# Mutating a minibinder against a BlaI/MecI/CopY family regulator

The target is a bacterial BlaI/MecI/CopY family transcriptional regulator.

Target sequence: MKELTKGEEQVMQVIWNIGQGFANEIIAAFPEPKPAYNTVLTVIKILENKGFVTHETFCRANRYSAIISKEEYSQRYLGSVVERYFNNSYLDLVSSFAKKENFSIEELESLKKVIDEAIENEKK

Starting binder sequence: SEEEEAELKAEAEVMLKDFVRLARRVLKKVEDEDIKEQIEEAIDALQRLYNLGDYKHAKTLIPVFSKALRSLEQ

Structure prediction before any mutation:
């Protein structure tokens, strides 16, 4: 799954929140200041190319909706974080920028649980 | 529950704010560009976990990254 830029995620957050909408409805759901119409359409096109958004055409207007749910993206994003910083193993923590000698057993167990959950979510 | 989710969000927000403050302090001291990039990427990753609503995992990971940052200050 491709990652979203911050701007792309901001548009997805709006689409996830409203469920579906025409471009003007998406813009209206943004917090102030509202983005420009052409800026939102450009980002939506990128999101369609990445497989995050689809549309249905009604009288020459497109109603956009999310292909990937917020929950699905969130789980996949956690997996990317775990891979990036832990290489799917808490034992690789030292090779990133941390030393584990200062972690309690409880902290290591909590971290292992996060890694295991991220791996399990990727298999779904 | 909504109340449990609101509590997790509030706790994660405070922890993330503290983490970013620590990270910014460490960034001023670190000269290695690869380490600086890793720190900046960690800030972004934790902020995005928070923005996606994954407060539980953010709360677990923030202390881990914080310990790593403190070791770099020494």
């Amino acid at each position: 799954m491709k990652e979203l830029t911050k701007g792309e995620e901001q548009v997805m957050q709006v689409i996830w929140n409203i469920g579906q909408g025409f471009a003007n409805e998406i813009i209206a759901a943004f917090p102030e200041p509202k983005p420009a119409y052409n800026t939102v359409l450009t980002v939506i096109k990128i999101l369609e190319n990445k497989g995050f958004v689809t549309h249905e055409t009604f009288c020459r207007a497109n109603r956009y909706s999310a292909i990937i749910s917020k929950e699905e993206y969130s789980q996949r994003y956690l997996g990317s974080v775990v891979e990036r910083y832990f290489n799917n193993s808490y034992l690789d923590l030292v090779s990133s920028f941390a030393k584990k000698e200062n972690f309690s057993i409880e902290e290591l167990e909590s971290l292992k649980k996060v890694i295991d959950e991220a791996i399990e979510n990727e298999k779904k | 529950s909504e109340e449990e989710e609101a509590e997790l969000k509030a706790e994660a927000e405070v922890m993330l704010k503290d983490f970013v403050r620590l990270a910014r302090r460490v960034l001023k001291k670190v000269e290695d560009e690869d380490i600086k990039e890793q720190i900046e990427e960690a800030i972004d990753a934790l902020q995005r976990l928070y923005n996606l609503g994954d407060y539980k995992h953010a709360k677990t990971l923030i202390p881990v990254f914080s310990k790593a940052l403190r070791s770099l200050e020494q």

All structures and binding outcomes here are computed predictions, and none comes from an experiment.

## Q38L and L52H

Both mutations sit in helix 2 of the starting binder, our initial baseline. Q38 only grazes target Y85, while L52 nestles among target E9, W16, Y73, S74 and Y77.

The mutant is predicted to bind far worse and is dropped. No reliable complex emerges. Polar histidine probably suits the aromatic pocket less well than leucine, though Q38L could share the blame.

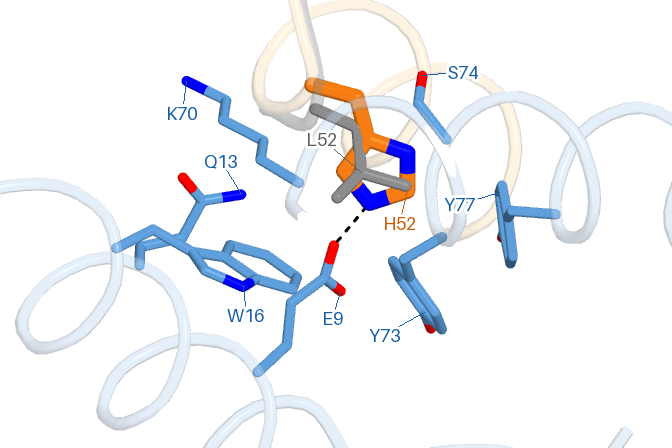
L52H, with the old side chain in gray, the new one in orange, and target residues including W16, Y73 and Y77 in blue. The close-ups each come from a single predicted structure, whose polar contacts are dashed; the discussion ignores those that don't recur across predictions.

## K28R

Binder K28, in helix 1, has no persistent contact with the target. With arginine there, predicted binding is essentially unchanged, and the baseline keeps lysine. R28 finds no lasting partner either, as one might expect of a charge-preserving swap outside the interface.

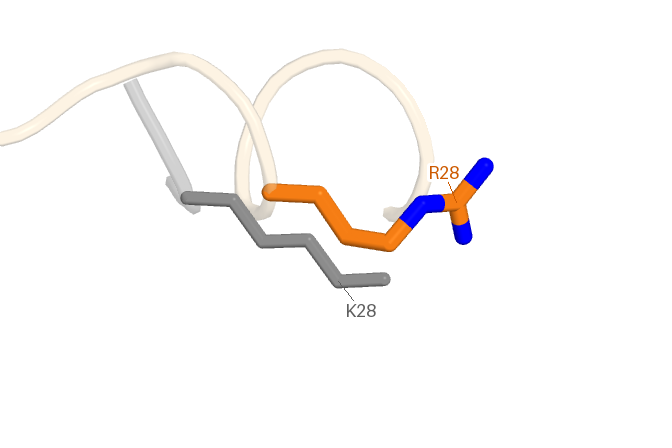
K28R, with no target residue near enough to be shown.

## F65L

In binder helix 3, F65 rests against target Y85. Leucine brings a large predicted loss, so F65 stays.

L65 makes no consistent target contact. Binder A45 and V64 pick up packing against target V81 and F97, respectively, but this does not compensate. Leucine is still hydrophobic, so the reach and flat face of the ring are likely what matter.

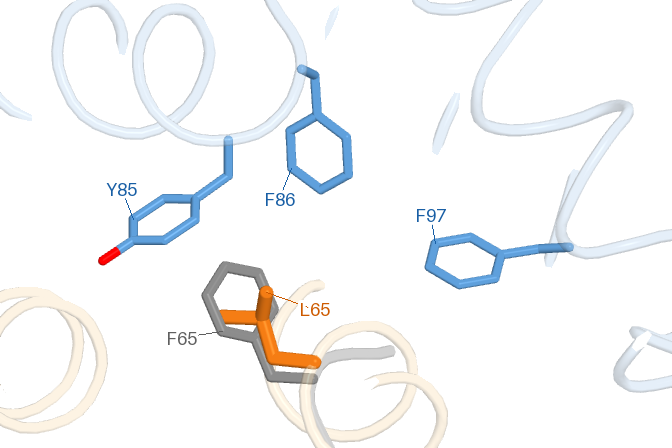
F65L beside target Y85, F86 and F97.

## T60V

Binder T60, also in helix 3, lies against target S110 and V114. The valine mutant is predicted to bind better and becomes the baseline.

V60 touches the same residues. Valine keeps threonine's branched shape but has a methyl in place of the hydroxyl, which plausibly makes it easier to bury beside target V114.

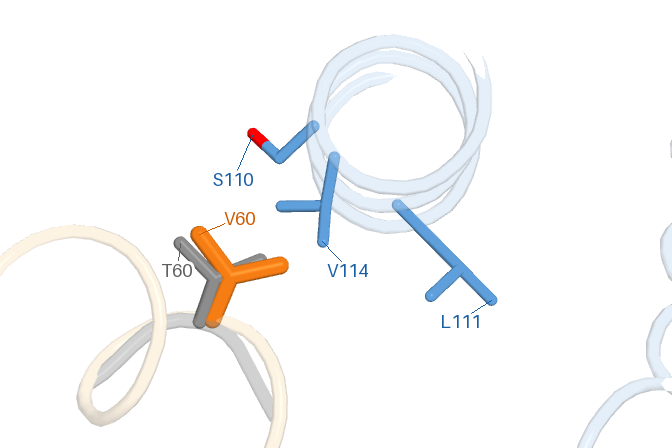
T60V with target S110, L111 and V114.

## H57N

H57 in binder helix 3 contacts target L78 and V114 and hydrogen-bonds to target E117. By the model, the asparagine mutant is about as likely to bind, and H57 is retained.

N57 preserves both the packing and the hydrogen bond, so a compact amide can apparently stand in for the ring. Binder D54 also comes near the similarly charged target E117, with no evident net cost.

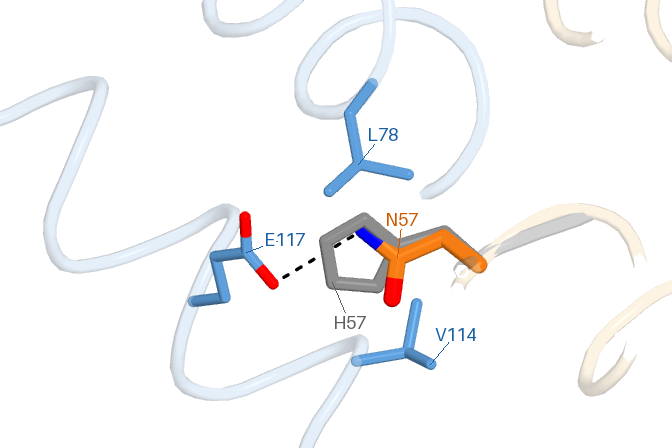
H57N next to target L78, V114 and E117.

## E41G and A42W

These neighbours in binder helix 2 both face target Y85. In the baseline E41 only brushes it, while A42 packs against it and hydrogen-bonds to it through the backbone.

The pair gives a predicted gain, and both mutations join the baseline. G41 now makes the backbone hydrogen bond, and W42 lies against the tyrosine. The indole may offer a broader packing surface, and removing glutamate may let the backbone approach, but neither mutation is tested alone.

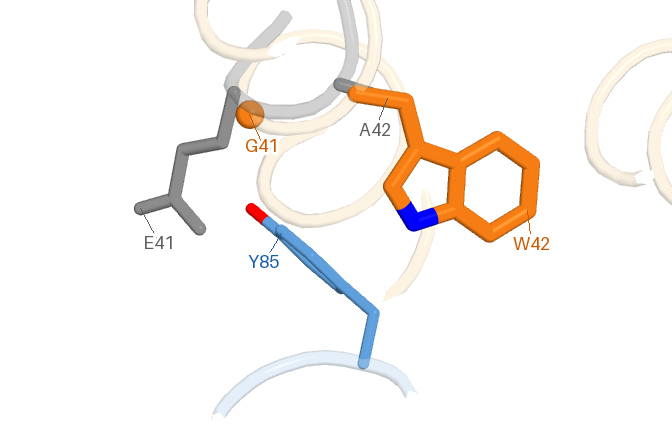
E41G and A42W around target Y85.

## A45I and H57Y

Binder A45, in helix 2, lightly touches target Y77, V81 and Y85. Binder H57 sits against target L78 and V114 and hydrogen-bonds to E117.

This mutant is far less likely to bind, by the model, and is discarded. It has no dependable bound structure to inspect. Both replacements are bulkier, so crowding at either site is a reasonable guess.

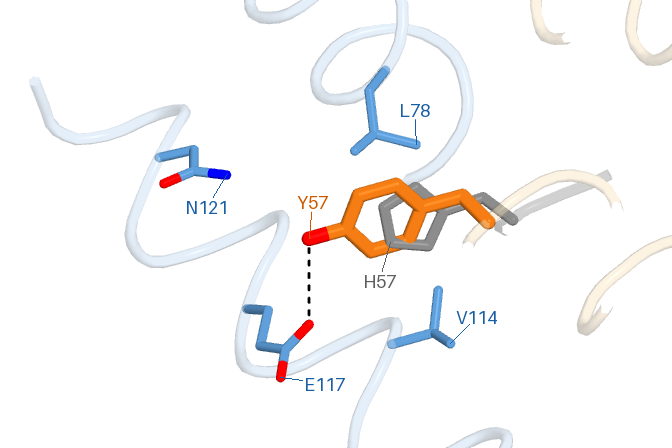
H57Y with target L78, V114, E117 and N121.

## R48K and K67N

R48 in binder helix 2 forms a salt bridge with target E9, hydrogen-bonds to the backbone of target L4, and leans on target K6 and Y77. K67 in binder helix 3 touches target E101 and F103 and pairs with target E107.

The result is a predicted loss, leaving the baseline unchanged. K48 keeps only the Y77 contact, and N67 keeps its packing but loses the salt bridge. Lysine probably cannot reproduce arginine's spread of hydrogen-bond donors, and asparagine has no charge, so either change could contribute.

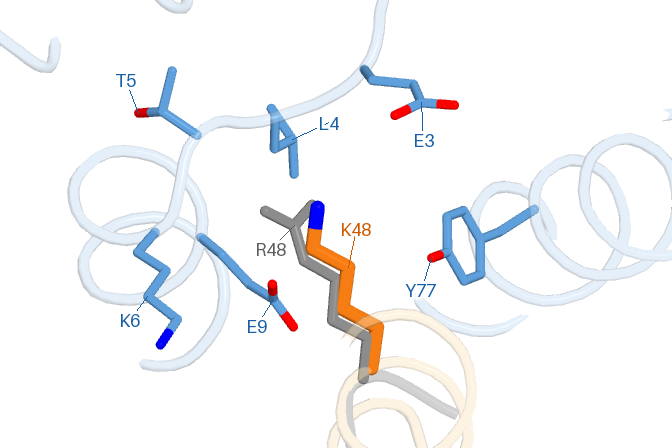
R48K among target residues including L4, K6, E9 and Y77.

## A45Q and L52F

In binder helix 2, A45 skims target Y77, V81 and Y85, and L52 fits between target W16, Y73, S74 and Y77.

With both replaced, the design is predicted to bind far worse and is set aside. The model cannot place it on the target with confidence. Phenylalanine may be too large for the leucine pocket, or glutamine may force a polar group into a tight, greasy spot.

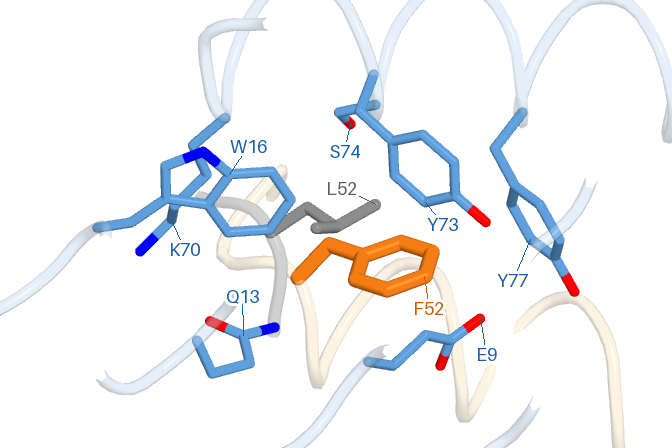
L52F amid target residues including W16, Y73, S74 and Y77.

## A45R

Here binder A45, with its glancing contacts to target Y77, V81 and Y85, changes alone. Arginine makes binding less likely, by the model, so alanine stays.

R45 forms a salt bridge with target E3 and packs along target Y77, V81, R84 and Y85. However, its charge sits close to that of R84, and binder L61 loses contact with target V114. Repulsion, or bulk that shifts the binder, may outweigh the added contacts.

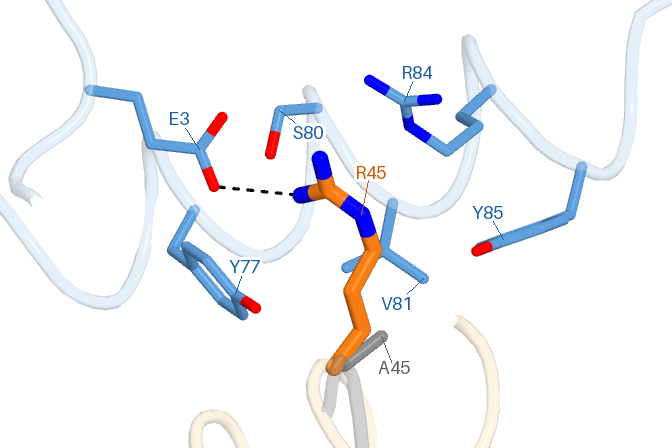
A45R near target residues including E3, V81, R84 and Y85.

## N51Y and G53D

Binder N51, in helix 2, hydrogen-bonds through its backbone to target Q13. G53, in the following loop, is just within reach of target K70.

There is no clear predicted gain or loss, and neither mutation is kept. The Y51 backbone bonds to target Q13 and K70, D53 forms a salt bridge with K70, and the binder's L52 backbone bonds to target S74. Meanwhile, binder L61 and K67 lose their packing against target V114 and E101, respectively. These changes may cancel, or the new polar bonds may add little in competition with water.

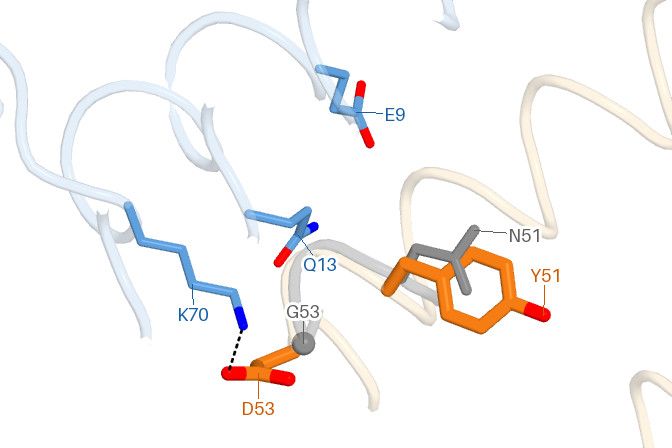
N51Y and G53D with target E9, Q13 and K70.

## A45E and N51L

Both sites are in binder helix 2, where A45 makes marginal contact with target Y77, V81 and Y85, and the N51 backbone bonds to target Q13.

The predicted loss is large, and the baseline stands. E45 touches target V81 and forms a salt bridge with target R84, while the L51 backbone bonds to target Q13 and K70. Binder R48 no longer rests on target K6. These contacts do not readily explain so large a drop. Since both charges at position 45 appear in losing mutants, size or burial of charge may be the problem, although N51L could contribute.

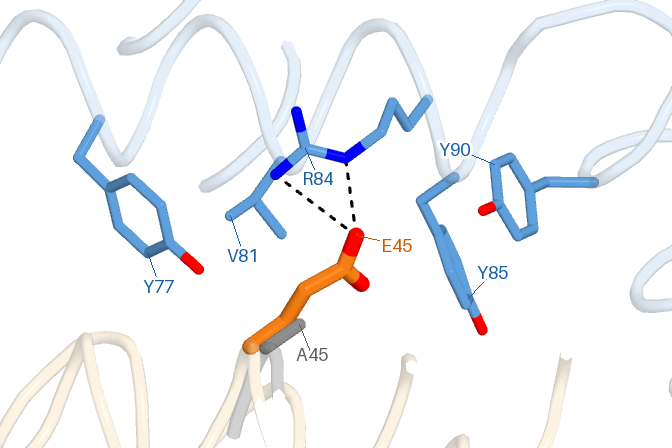
A45E beside target residues including Y77, V81, R84 and Y85.

## M15E, L49T and P63M

Binder M15 in helix 1 and P63 in helix 3 have no lasting target contacts. L49 in helix 2 packs against target Y77 and L78.

The triple mutant is predicted to bind better and becomes the baseline. E15 remains out of contact, T49 only grazes target Y77 and V81, and M63 reaches target F103 and E107. Binder V60 gains contact with target L111, while binder L61 loses target V114. Replacing proline may regularize helix 3 while adding hydrophobic packing, but this mutant cannot separate the contributions.

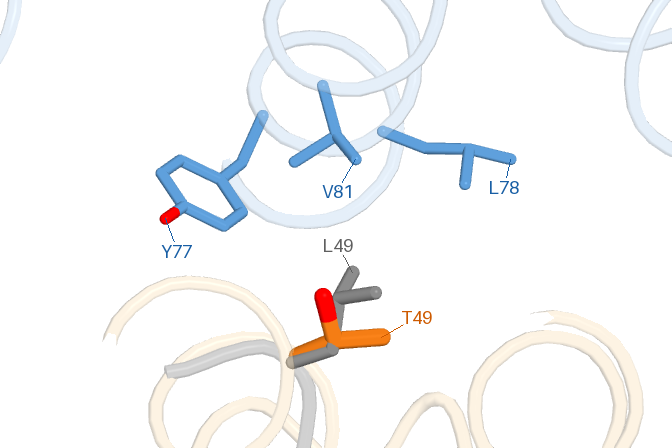
L49T facing target Y77, L78 and V81.

## R48P, L61F and F65Y

Binder R48 in helix 2 engages target E9, Y77 and the L4 backbone. In binder helix 3, L61 touches target F86, and F65 touches target Y85 and F86.

Together the mutations make binding far less likely, by the model, and none is carried forward. No convincing bound arrangement is found. Proline removes arginine's polar interactions and may distort helix 2, while the added ring at 61 and hydroxyl at 65 may fit poorly around target F86.

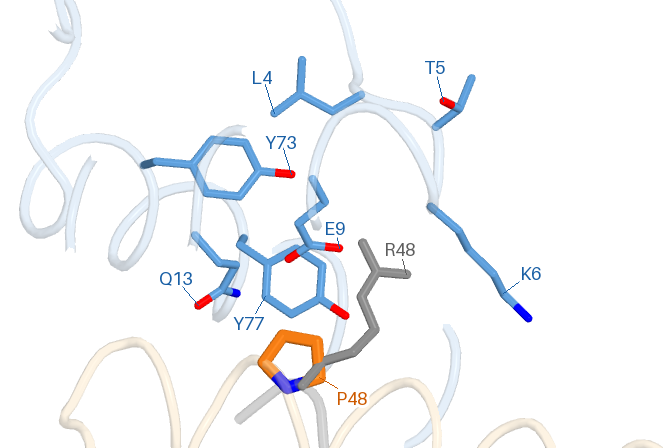
R48P with target residues including L4, E9 and Y77.

## L61W

Binder L61, which sits against target F86, now changes alone. Tryptophan causes a large predicted loss, so leucine remains.

The modelled complex is too uncertain to assign contacts. The likeliest reading is that the indole overfills a space suited to leucine, however hydrophobic the surroundings.

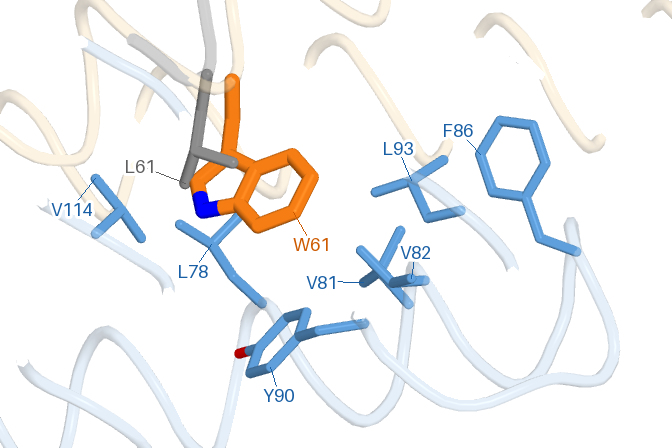
L61W among target residues including L78, V81, F86 and V114.

## M63K

M63 in binder helix 3 lies along target F103 and E107. The lysine mutant is predicted to bind worse, and the baseline keeps methionine.

K63 still touches E107, without forming a salt bridge, and loses F103. Binder V60 also loses its contact with target L111. This suggests that hydrophobic packing is worth more here than a positive charge near glutamate.

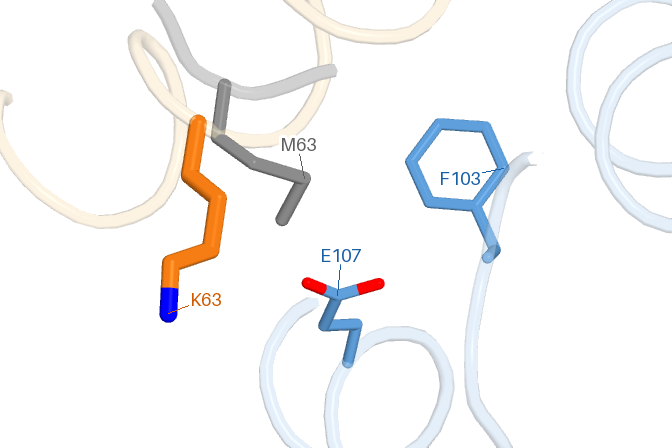
M63K alongside target F103 and E107.

## D44R, R48M and L61T

In binder helix 2, D44 forms a salt bridge with target K6, and R48 holds target E9, Y77 and the L4 backbone. Binder L61 in helix 3 contacts target F86.

The mutant is predicted to bind far worse and is not kept. With no trustworthy complex, the causes can only be inferred. R44 could repel target K6, M48 cannot form a salt bridge, and T61 offers less hydrophobic surface.

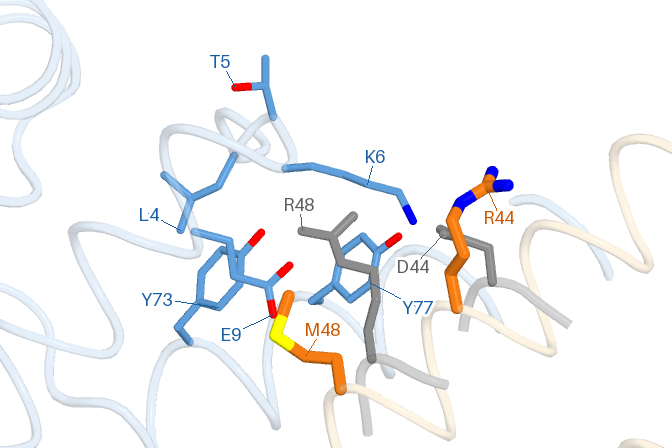
D44R and R48M near target residues including L4, K6, E9 and Y77.

## The best design and what the predictions favor

The best design comes from the M15E, L49T and P63M mutant and also carries the earlier T60V, E41G and A42W. It is predicted to bind far better than the starting binder, with a confidently modelled interface.

Final binder sequence: SEEEEAELKAEAEVELKDFVRLARRVLKKVEDEDIKEQIEGWIDALQRTYNLGDYKHAKVLIMVFSKALRSLEQ

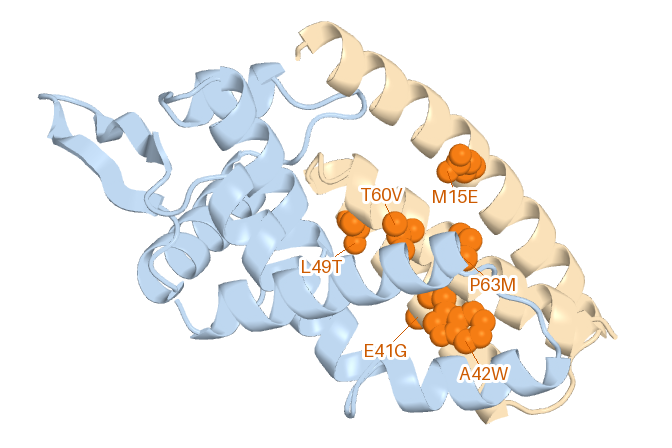
The final complex, with the target in pale blue, the binder in pale orange, and side chains that differ from the start as orange spheres.

The predictions favor a closely fitted hydrophobic face on binder helices 2 and 3. Around target Y85 and F86, that means phenylalanine at binder position 65, leucine at 61, and the G41/W42 pair. Binder L52 occupies the pocket lined by target W16, Y73 and Y77. Along target F103, L111 and V114, nonpolar side chains are favored, with valine preferred to threonine at binder position 60 and methionine to lysine at 63. Binder V64 and A68 add packing, though neither is varied.

The favored design also keeps matched polar partners: binder D44 with target K6, R48 with target E9 and the L4 backbone, and K67 with target E107. Their individual importance is uncertain, because they change only alongside other residues. At binder position 57, either histidine or asparagine can hydrogen-bond to target E117.

The predictions argue against enlarging binder A45, putting tryptophan at 61 or trimming F65 to leucine. Less directly, they also argue against replacing L52 or R48. Extra salt bridges alone are a poor guide on this target, where predicted binding seems to depend more on side chains fitting the space available.